Binder mutations at a mixed loop and helix site on CbiX

A phenylalanine in a glycine- and asparagine-containing loop marks this site on CbiX, a cobalamin biosynthesis protein from Eubacteriales. Around it lie hydrophobic helix faces and a more polar stretch bearing histidines and lysines. All structures and binding outcomes described here came from computation, with nothing measured.

The target sequence, possibly one domain of the protein, was: MKAILIIAHGSKVKETDLIMESYMNALKQRHPEVKFEKCYLQLMAPLLLDAVEKLYNEGVREIKAFPFFLFNGNHIKEDIPAELDSLKERFTDLKIEFLENIGFDEKLVDVICERVGL

The starting design, a 63-residue minibinder, was: SIRERLEKIAKLADEDSPEALLEMIEELMQINEEEVDEEEMPILDDLMEIANEKFMQFLGQNQ

Modelled complex:
């Protein structure tokens, strides 16, 4: 069984979870045959480790992890790989592919332009 | 200098406008992390986290 794990940074602003749920619902509506899960690196549930455990207990053995943020800070570059390595040691039959973060994308520039009236 | 760029970005982070956010993102993308001193790296990391949070809130506006 395969799943896509969307990783958000997490925030003290509680509306962030509502925003992420909107994206998750849209993804599930477009691709109802795909198992989508969200997680946060900090401050919000579920955390990365908890989300991966949940997926594994549901029978998932292949995960594509997608970081949904613009910048990979130094702790993100170190913490995510370390947590993924720990998960691979714990769940030896689990395959995790870590995708590049969203970063720069012309479609995101389009969103910004539309919102500021350009 | 890197210090001057980080100070500029920090001032932009105090502003709450889409224009300041765009300039903040542009400045962050131009920083070569290999040129950032060990003392300055935590400042850069904090500003990147702030930019990530601001962009998320911007995406949620008027949805």
């Amino acid at each position: 069984m395969k799943a896509i794990l969307i990783i958000a940074h997490g925030s003290k602003v509680k509306e962030t979870d509502l925003i992420m749920e909107s994206y998750m619902n849209a993804l599930k509506q477009r691709h109802p045959e795909v198992k989508f899960e969200k997680c946060y690196l900090q401050l919000m549930a579920p955390l990365l480790l908890d989300a991966v455990e949940k997926l594994y207990n549901e029978g998932v053995r292949e995960i594509k992890a997608f970081p949904f943020f613009l910048f990979n800070g130094n702790h993100i570059k170190e913490d995510i790989p370390a947590e993924l390595d720990s998960l691979k040691e714990r769940f030896t039959d689990l395959k995790i592919e870590f995708l590049e973060n969203i970063g720069f994308d012309e479609k995101l520039v389009d969103v910004i332009c539309e919102r500021v009236g350009l | 200098s890197i210090r001057e760029r980080l100070e500029k970005i920090a001032k932009l982070a105090d502003e709450d406008s889409p224009e300041a956010l765009l300039e903040m993102i542009e400045e962050l993308m131009q920083i070569n992390e290999e040129e950032v001193d060990e003392e300055e790296m935590p400042i850069l990391d904090d500003l990147m986290e702030i930019a990530n949070e601001k962009f998320m809130q911007f995406l949620g506006q008027n949805q």

The binder's helix 2 lay against target Phe71, Phe104 and Ile112. Its helix 3 ran from target Asn74, past Phe71, to Arg115. Each round mutated the baseline, meaning the best design so far, and was compared with it.

Round 1 combined M41T and N52W in helix 3. Met41 had rested against target Asn74, while Asn52 had touched target Phe69 and hydrogen bonded to the backbone of Leu70 and Phe71. Predicted binding was weaker, and the pair was dropped. The variant could not be placed reliably. Tryptophan may have been too bulky and unable to reproduce the amide's hydrogen bonds, though M41T could have contributed.

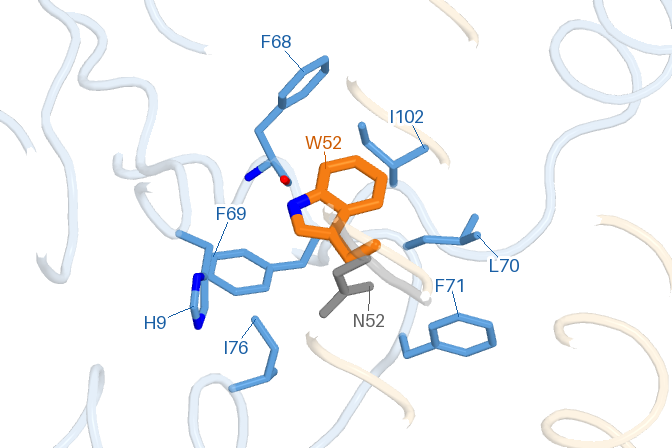
N52W near target Phe69, Leu70 and Phe71, with the old side chain gray, the new one orange and target residues blue. The close-ups each come from a single predicted structure, whose polar contacts are dashed; the description keeps to bonds found in a majority of the models.

Round 2 tried M41N and F58M. Met41 again started beside target Asn74, and Phe58 lay against target Ile112 and Arg115, its backbone hydrogen bonded to the arginine. Predicted binding was essentially unchanged, so the baseline stayed. Asn41 formed a hydrogen bond to target Asn74, and Met58 preserved the phenylalanine's contacts, suggesting that position 58 did not need a ring.

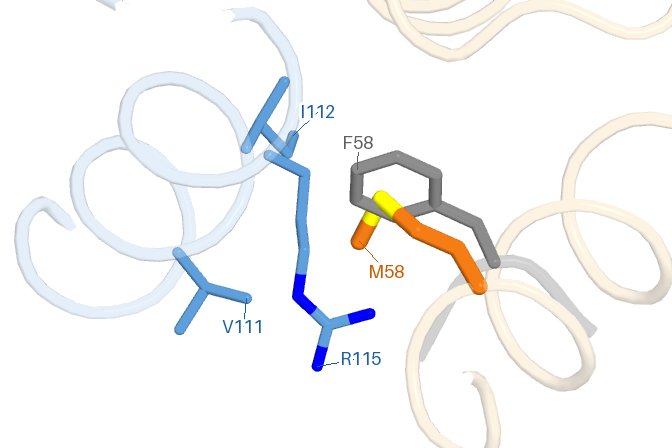
F58M beside target Val111, Ile112 and Arg115.

Round 3 made N52V alone, replacing the amide that bonded to the target backbone at Leu70 and Phe71. The mutation was expected to hurt and was discarded. No dependable pose emerged. Valine is close to asparagine in size but has no side-chain hydrogen bonding groups, so it probably left the loop's polar backbone without a partner.

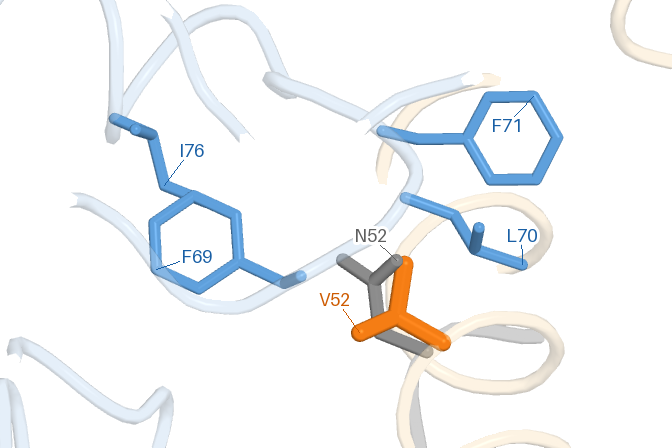
N52V laid onto the baseline's pose, near target Phe69, Leu70 and Phe71.

In round 4, M29F changed a helix 2 methionine that touched target Phe71 and Phe104. Predicted binding improved, and this became the baseline. Phe29 kept both aromatic neighbors and also reached target Gly103. Glycine leaves room for a close approach, and a broad, rigid ring likely filled that space better than a flexible methionine.

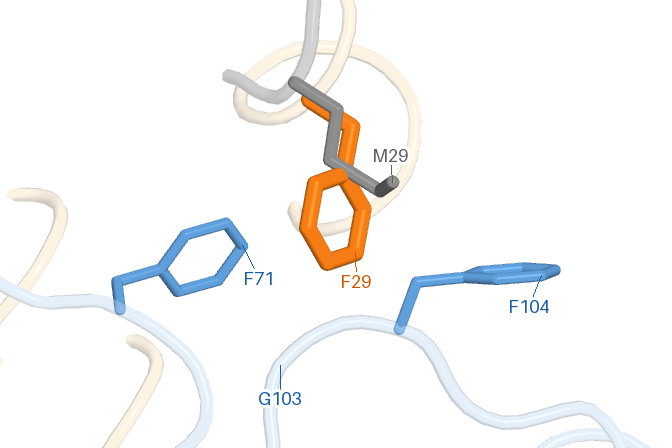
M29F among target Phe71, Gly103 and Phe104.

Round 5 brought together F29Y, E49K and N52G. Phe29 had contacted target Phe71, Gly103 and Phe104, Glu49 had touched target His9, and Asn52 had held the loop backbone. Predicted binding was much weaker, and all three were abandoned. With no trustworthy pose, the cause remained open. Glycine removed the amide and tends to loosen helices, but the added hydroxyl or reversed charge could also have mattered.

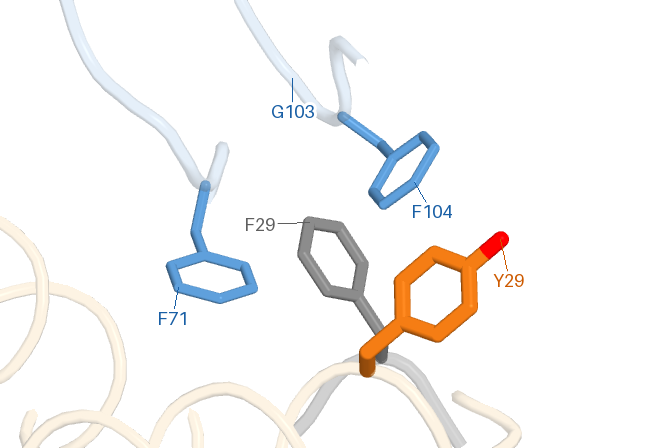
F29Y with target Phe71, Gly103 and Phe104.

Round 6 tested L28Y, at a helix 2 leucine resting on target Phe71. This was expected to reduce affinity sharply and was not kept. The binder's placement became uncertain. Tyrosine was plausibly too long or too polar for this side of the target's ring, so an aromatic partner was no guarantee of a good fit.

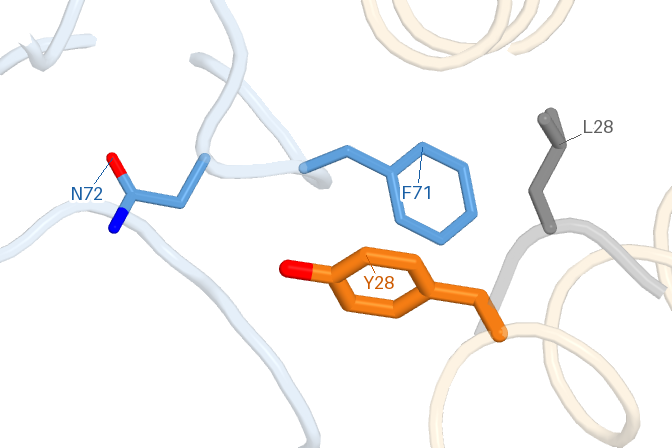
L28Y next to target Phe71 and Asn72.

Round 7 paired P18I with N52L. Pro18 had touched target Val116 from helix 2, and Asn52 had bonded to the Leu70 and Phe71 backbone. The pair was expected to hurt badly, leaving the baseline in place. Again there was no reliable pose. P18I could not be cleared, but leucine resembles asparagine in shape, and the result fitted a need for the amide's hydrogen bonds.

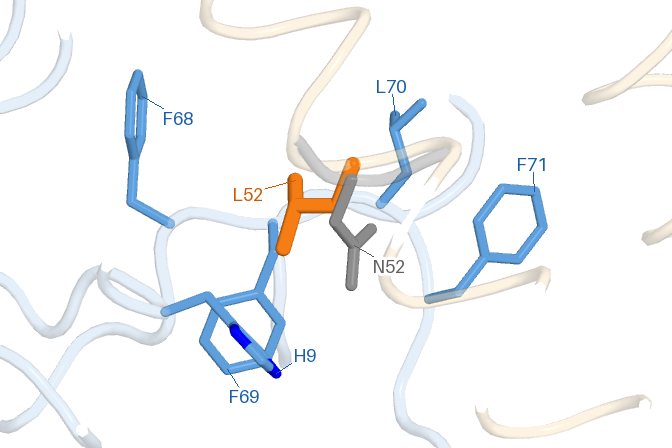
N52L superimposed on the baseline's pose, with target Phe69, Leu70 and Phe71.

Round 8 introduced E26L in helix 2, where the glutamate had no consistent target contact. Predicted binding was stronger, and the mutation was carried forward. Leu26 only grazed target Phe104. Elsewhere, binder Met56 and Gln57 picked up target Thr16 and Val13, respectively, while binder Leu59 lost its backbone bond to Arg115. Removing a charge beside a hydrophobic patch may have helped, but the contacts explained little.

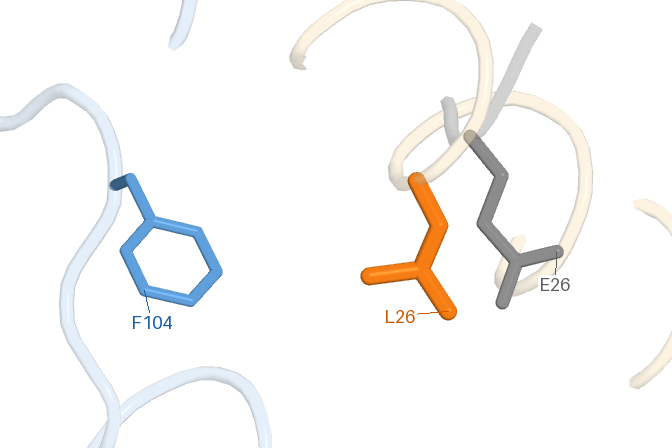
E26L near target Phe104.

Round 9 made E49D, M56I and F58L along helix 3. Glu49 had only brushed target His9, Met56 had contacted target Thr16, Ile19, Met20 and Phe68, and Phe58 had lain against target Ile112 and Arg115. Together they were expected to enhance affinity, and all entered the baseline. Asp49 touched target His75, Ile56 kept the methionine's partners, and Leu58 retained only Ile112. Binder Asp45 exchanged its bond to the Asn74 backbone for a salt bridge with target Lys77. The helix may have settled differently, and no single mutation could be credited.

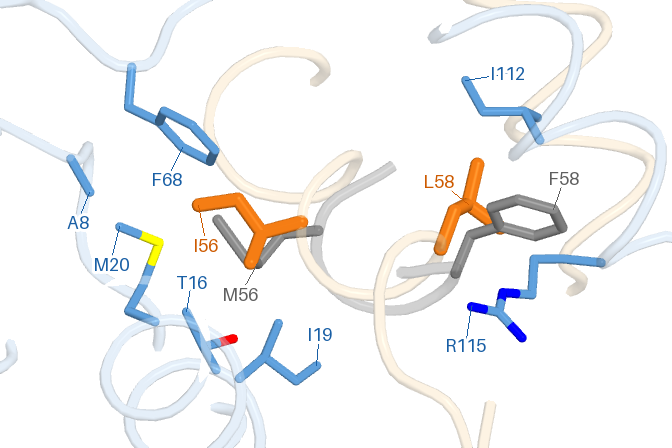
M56I and F58L with target Thr16, Ile19, Met20, Phe68, Ile112 and Arg115.

Round 10 combined F29L and M48I. Phe29 had spanned target Phe71, Gly103 and Phe104, and Met48 had reached from helix 3 to target Phe71 and Gly73. Predicted binding fell steeply, and neither was retained. Both new side chains touched only Phe71, and binder Asp45 lost its salt bridge. The shorter residues apparently covered too little of the loops, though their shares of the loss were unknown.

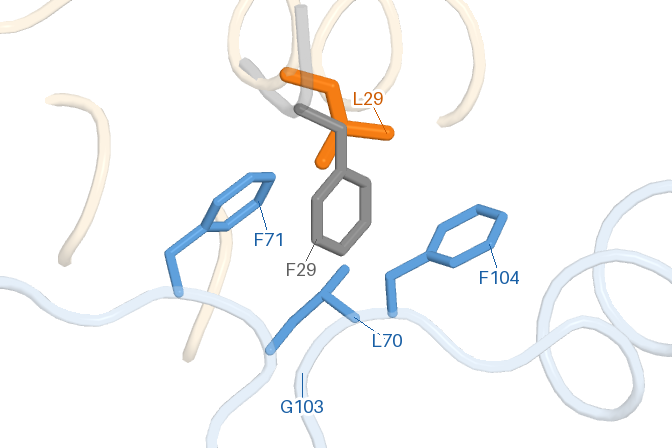
F29L facing target Leu70, Phe71, Gly103 and Phe104.

In round 11, F55P replaced a helix 3 ring that sat against target Phe68, Leu70 and Ile102. Predicted binding was greatly reduced, and the mutation was set aside. The complex could not be modelled with confidence. Proline both removed a large hydrophobic side chain and probably disrupted the helix, so this did not measure the ring's value alone.

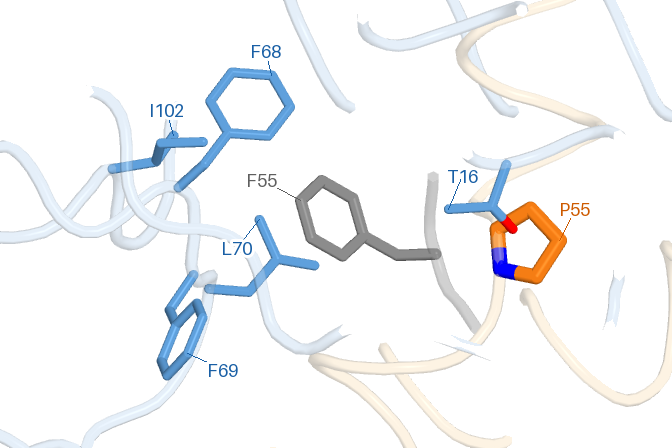
F55P overlaid on the baseline's pose, near target Phe68, Leu70 and Ile102.

Round 12 tried E53H in helix 3. In the baseline, Glu53 lay against target His9 and Ser11 and hydrogen bonded to the serine. The change was expected to hurt considerably and went no further. His53 only skimmed Ser11, and binder Phe55 drew away from target Phe68 and Ile102. The flexible carboxylate seemed to have held this polar loop in a way that the stiffer imidazole could not.

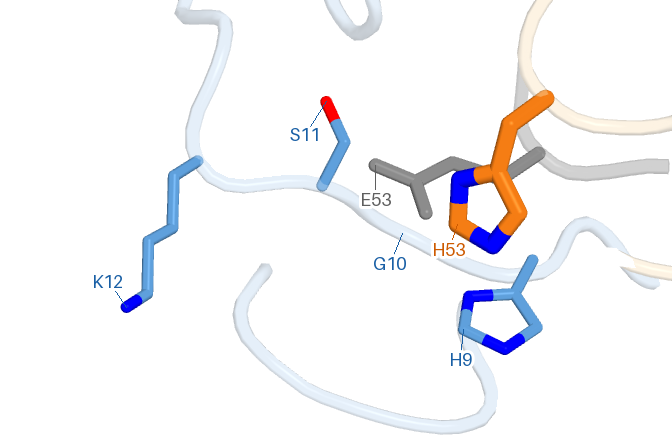
E53H beside target His9, Gly10, Ser11 and Lys12.

Round 13 joined M48R and L59I. Met48 had covered target Phe71 and Gly73, while Leu59, late in helix 3, had touched target Tyr23 and Phe68. The pair made no appreciable difference to predicted binding and was not adopted. Ile59 kept its partners and added target Val111. Arg48 kept its partners too and bonded to the target's Asn72 backbone, but brought a positive charge near Lys77, whose salt bridge with binder Glu33 disappeared. Gains and losses may have cancelled.

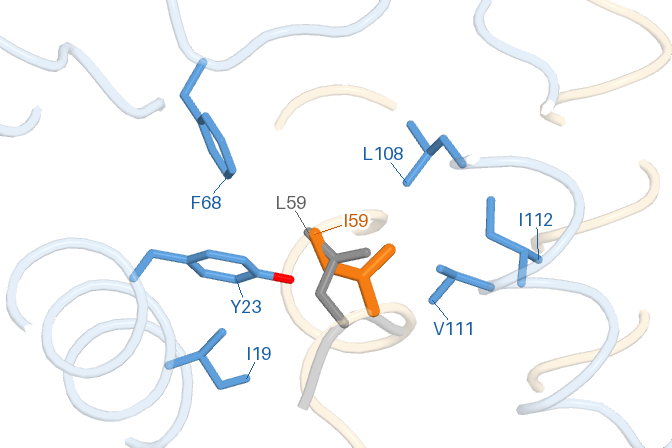
L59I with target Tyr23, Phe68 and Val111.

Round 14 made L59N at the same leucine, which rested against target Tyr23 and Phe68. Predicted binding was far weaker, so leucine stayed. Asn59 hydrogen bonded to Tyr23 but lost the hydrophobic contacts, and binder Asp45 lost its salt bridge. Even new bonds from binder Asp49 to target His9 and His75 did not compensate. Given that isoleucine had been tolerated, this position appeared to need nonpolar bulk.

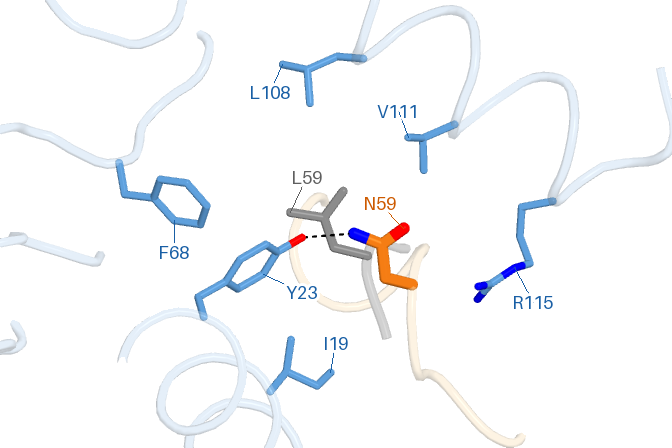
L59N near target Tyr23, Phe68 and Val111.

Round 15 combined L22G and E38P. Leu22 had touched target Ile112 from helix 2, and Glu38, early in helix 3, had no regular target contact. The pair was expected to help and became the baseline. Gly22 made only faint contact with target Ile112 and Val116, and Pro38 stayed off the interface. Binder Ile25 now reached Ile112, and binder Leu58 gained a backbone bond to target Arg115. Less bulk may have let helix 2 move closer, or proline may have steadied the start of helix 3; the two were not separated.

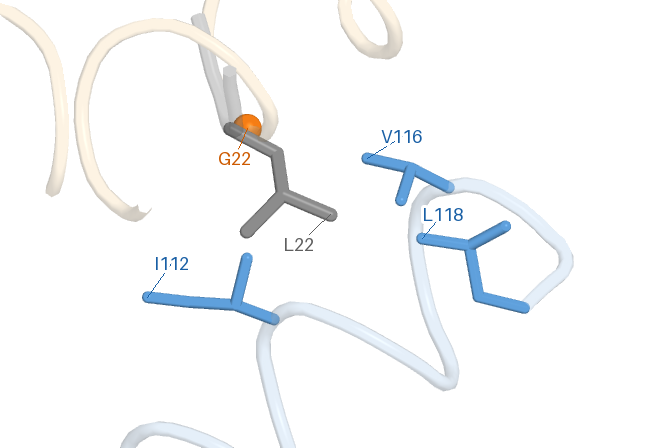
L22G with target Ile112, Val116 and Leu118.

Round 16 made I25L, D45E and D49L. Ile25 had contacted target Leu70, Phe71 and Ile112. Asp45 had touched target Asn74 and paired with Lys77, and Asp49 had lightly met target His9, Gly73, Asn74 and His75. The set was expected to reduce affinity substantially and was rejected. Leu25 lost Ile112, Glu45 traded the salt bridge for a bond to the Asn74 backbone, and Leu49 touched only His9. Either looser hydrophobic contact or a poorer match to the polar stretch could have been responsible.

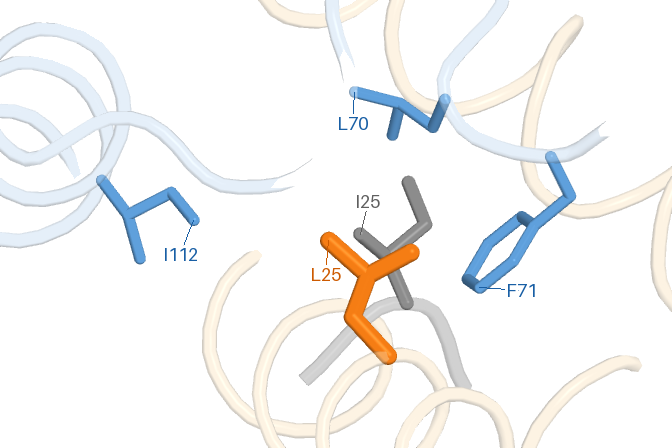
I25L against target Leu70, Phe71 and Ile112.

Round 17 tested N62V in the binder's tail, where the asparagine made glancing contact with target Arg115. Predicted binding stayed about the same, as did the baseline. Val62 was just as marginal, suggesting that this position lay too far out for its chemistry to matter much.

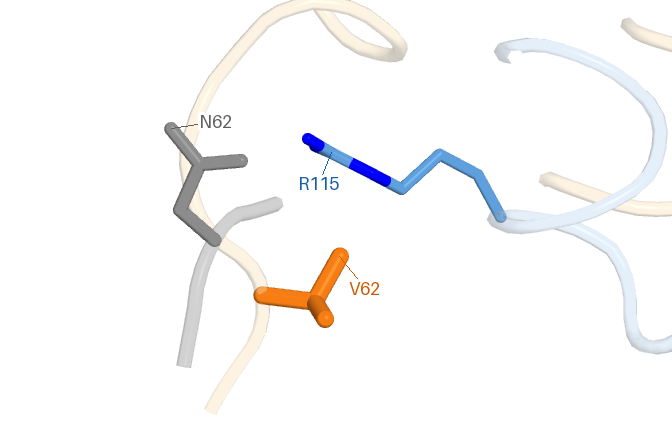
N62V near target Arg115, with the previous binder laid onto the new pose.

Round 18 made F29V, at a ring that by then touched target Leu70, Phe71, Gly103 and Phe104. Predicted binding was reduced, and phenylalanine was retained. Val29 still met Phe71 and Phe104 but missed Leu70 and Gly103, and binder Leu26 lost target Val109. This supported the inference that the pocket rewarded a large, flat side chain.

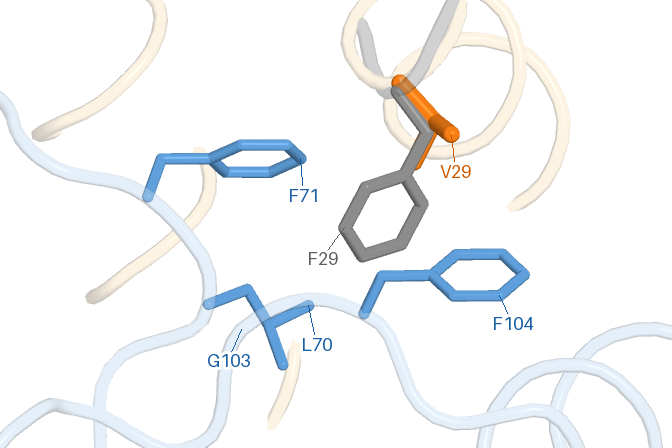
F29V among target Leu70, Phe71, Gly103 and Phe104.

The best design overall came from round 15 and carried L22G, E26L, M29F, E38P, E49D, M56I and F58L. Its predicted binding was far stronger than that of the start, and its interface was modelled with confidence.

Its sequence was: SIRERLEKIAKLADEDSPEALGEMILELFQINEEEVDPEEMPILDDLMDIANEKFIQLLGQNQ

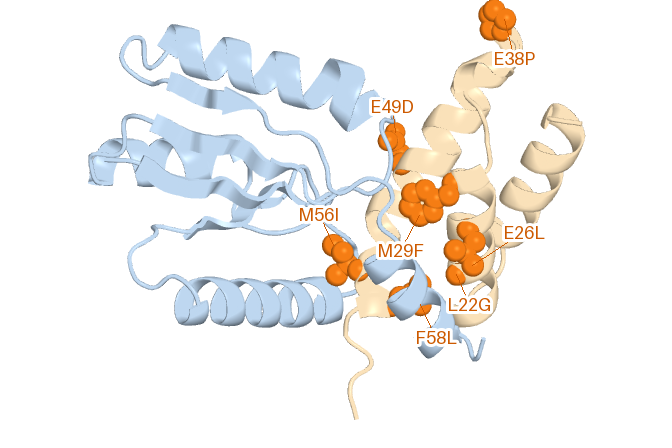
The final complex, with the target pale blue, the binder pale orange and side chains that differ from the start as orange spheres.

The predictions favored a close hydrophobic collar around target Phe71, formed by binder Ile25, Leu28, Phe29, Met48 and Ala51. Phenylalanine did best among the residues tried at position 29, and leucine was preferred to glutamate at 26, which ended up against target Val109 and Ile112. Further along, nonpolar binder residues Phe55, Ile56 and Leu59 covered target Phe68 and its surroundings, with Leu58 against Ile112.

The predictions also favored specific polar residues on the binder: Asn52 for the target's Leu70 and Phe71 backbone, and Glu53 for His9 and Ser11. Binder Glu33 and Asp45 complemented target Lys77, although neither was tested alone. Positions 41 and 62 appeared tolerant. The changes to avoid, on these predictions, were replacing Asn52, shrinking Phe29, and placing tyrosine at 28, histidine at 53, proline at 55 or a small polar residue at 59.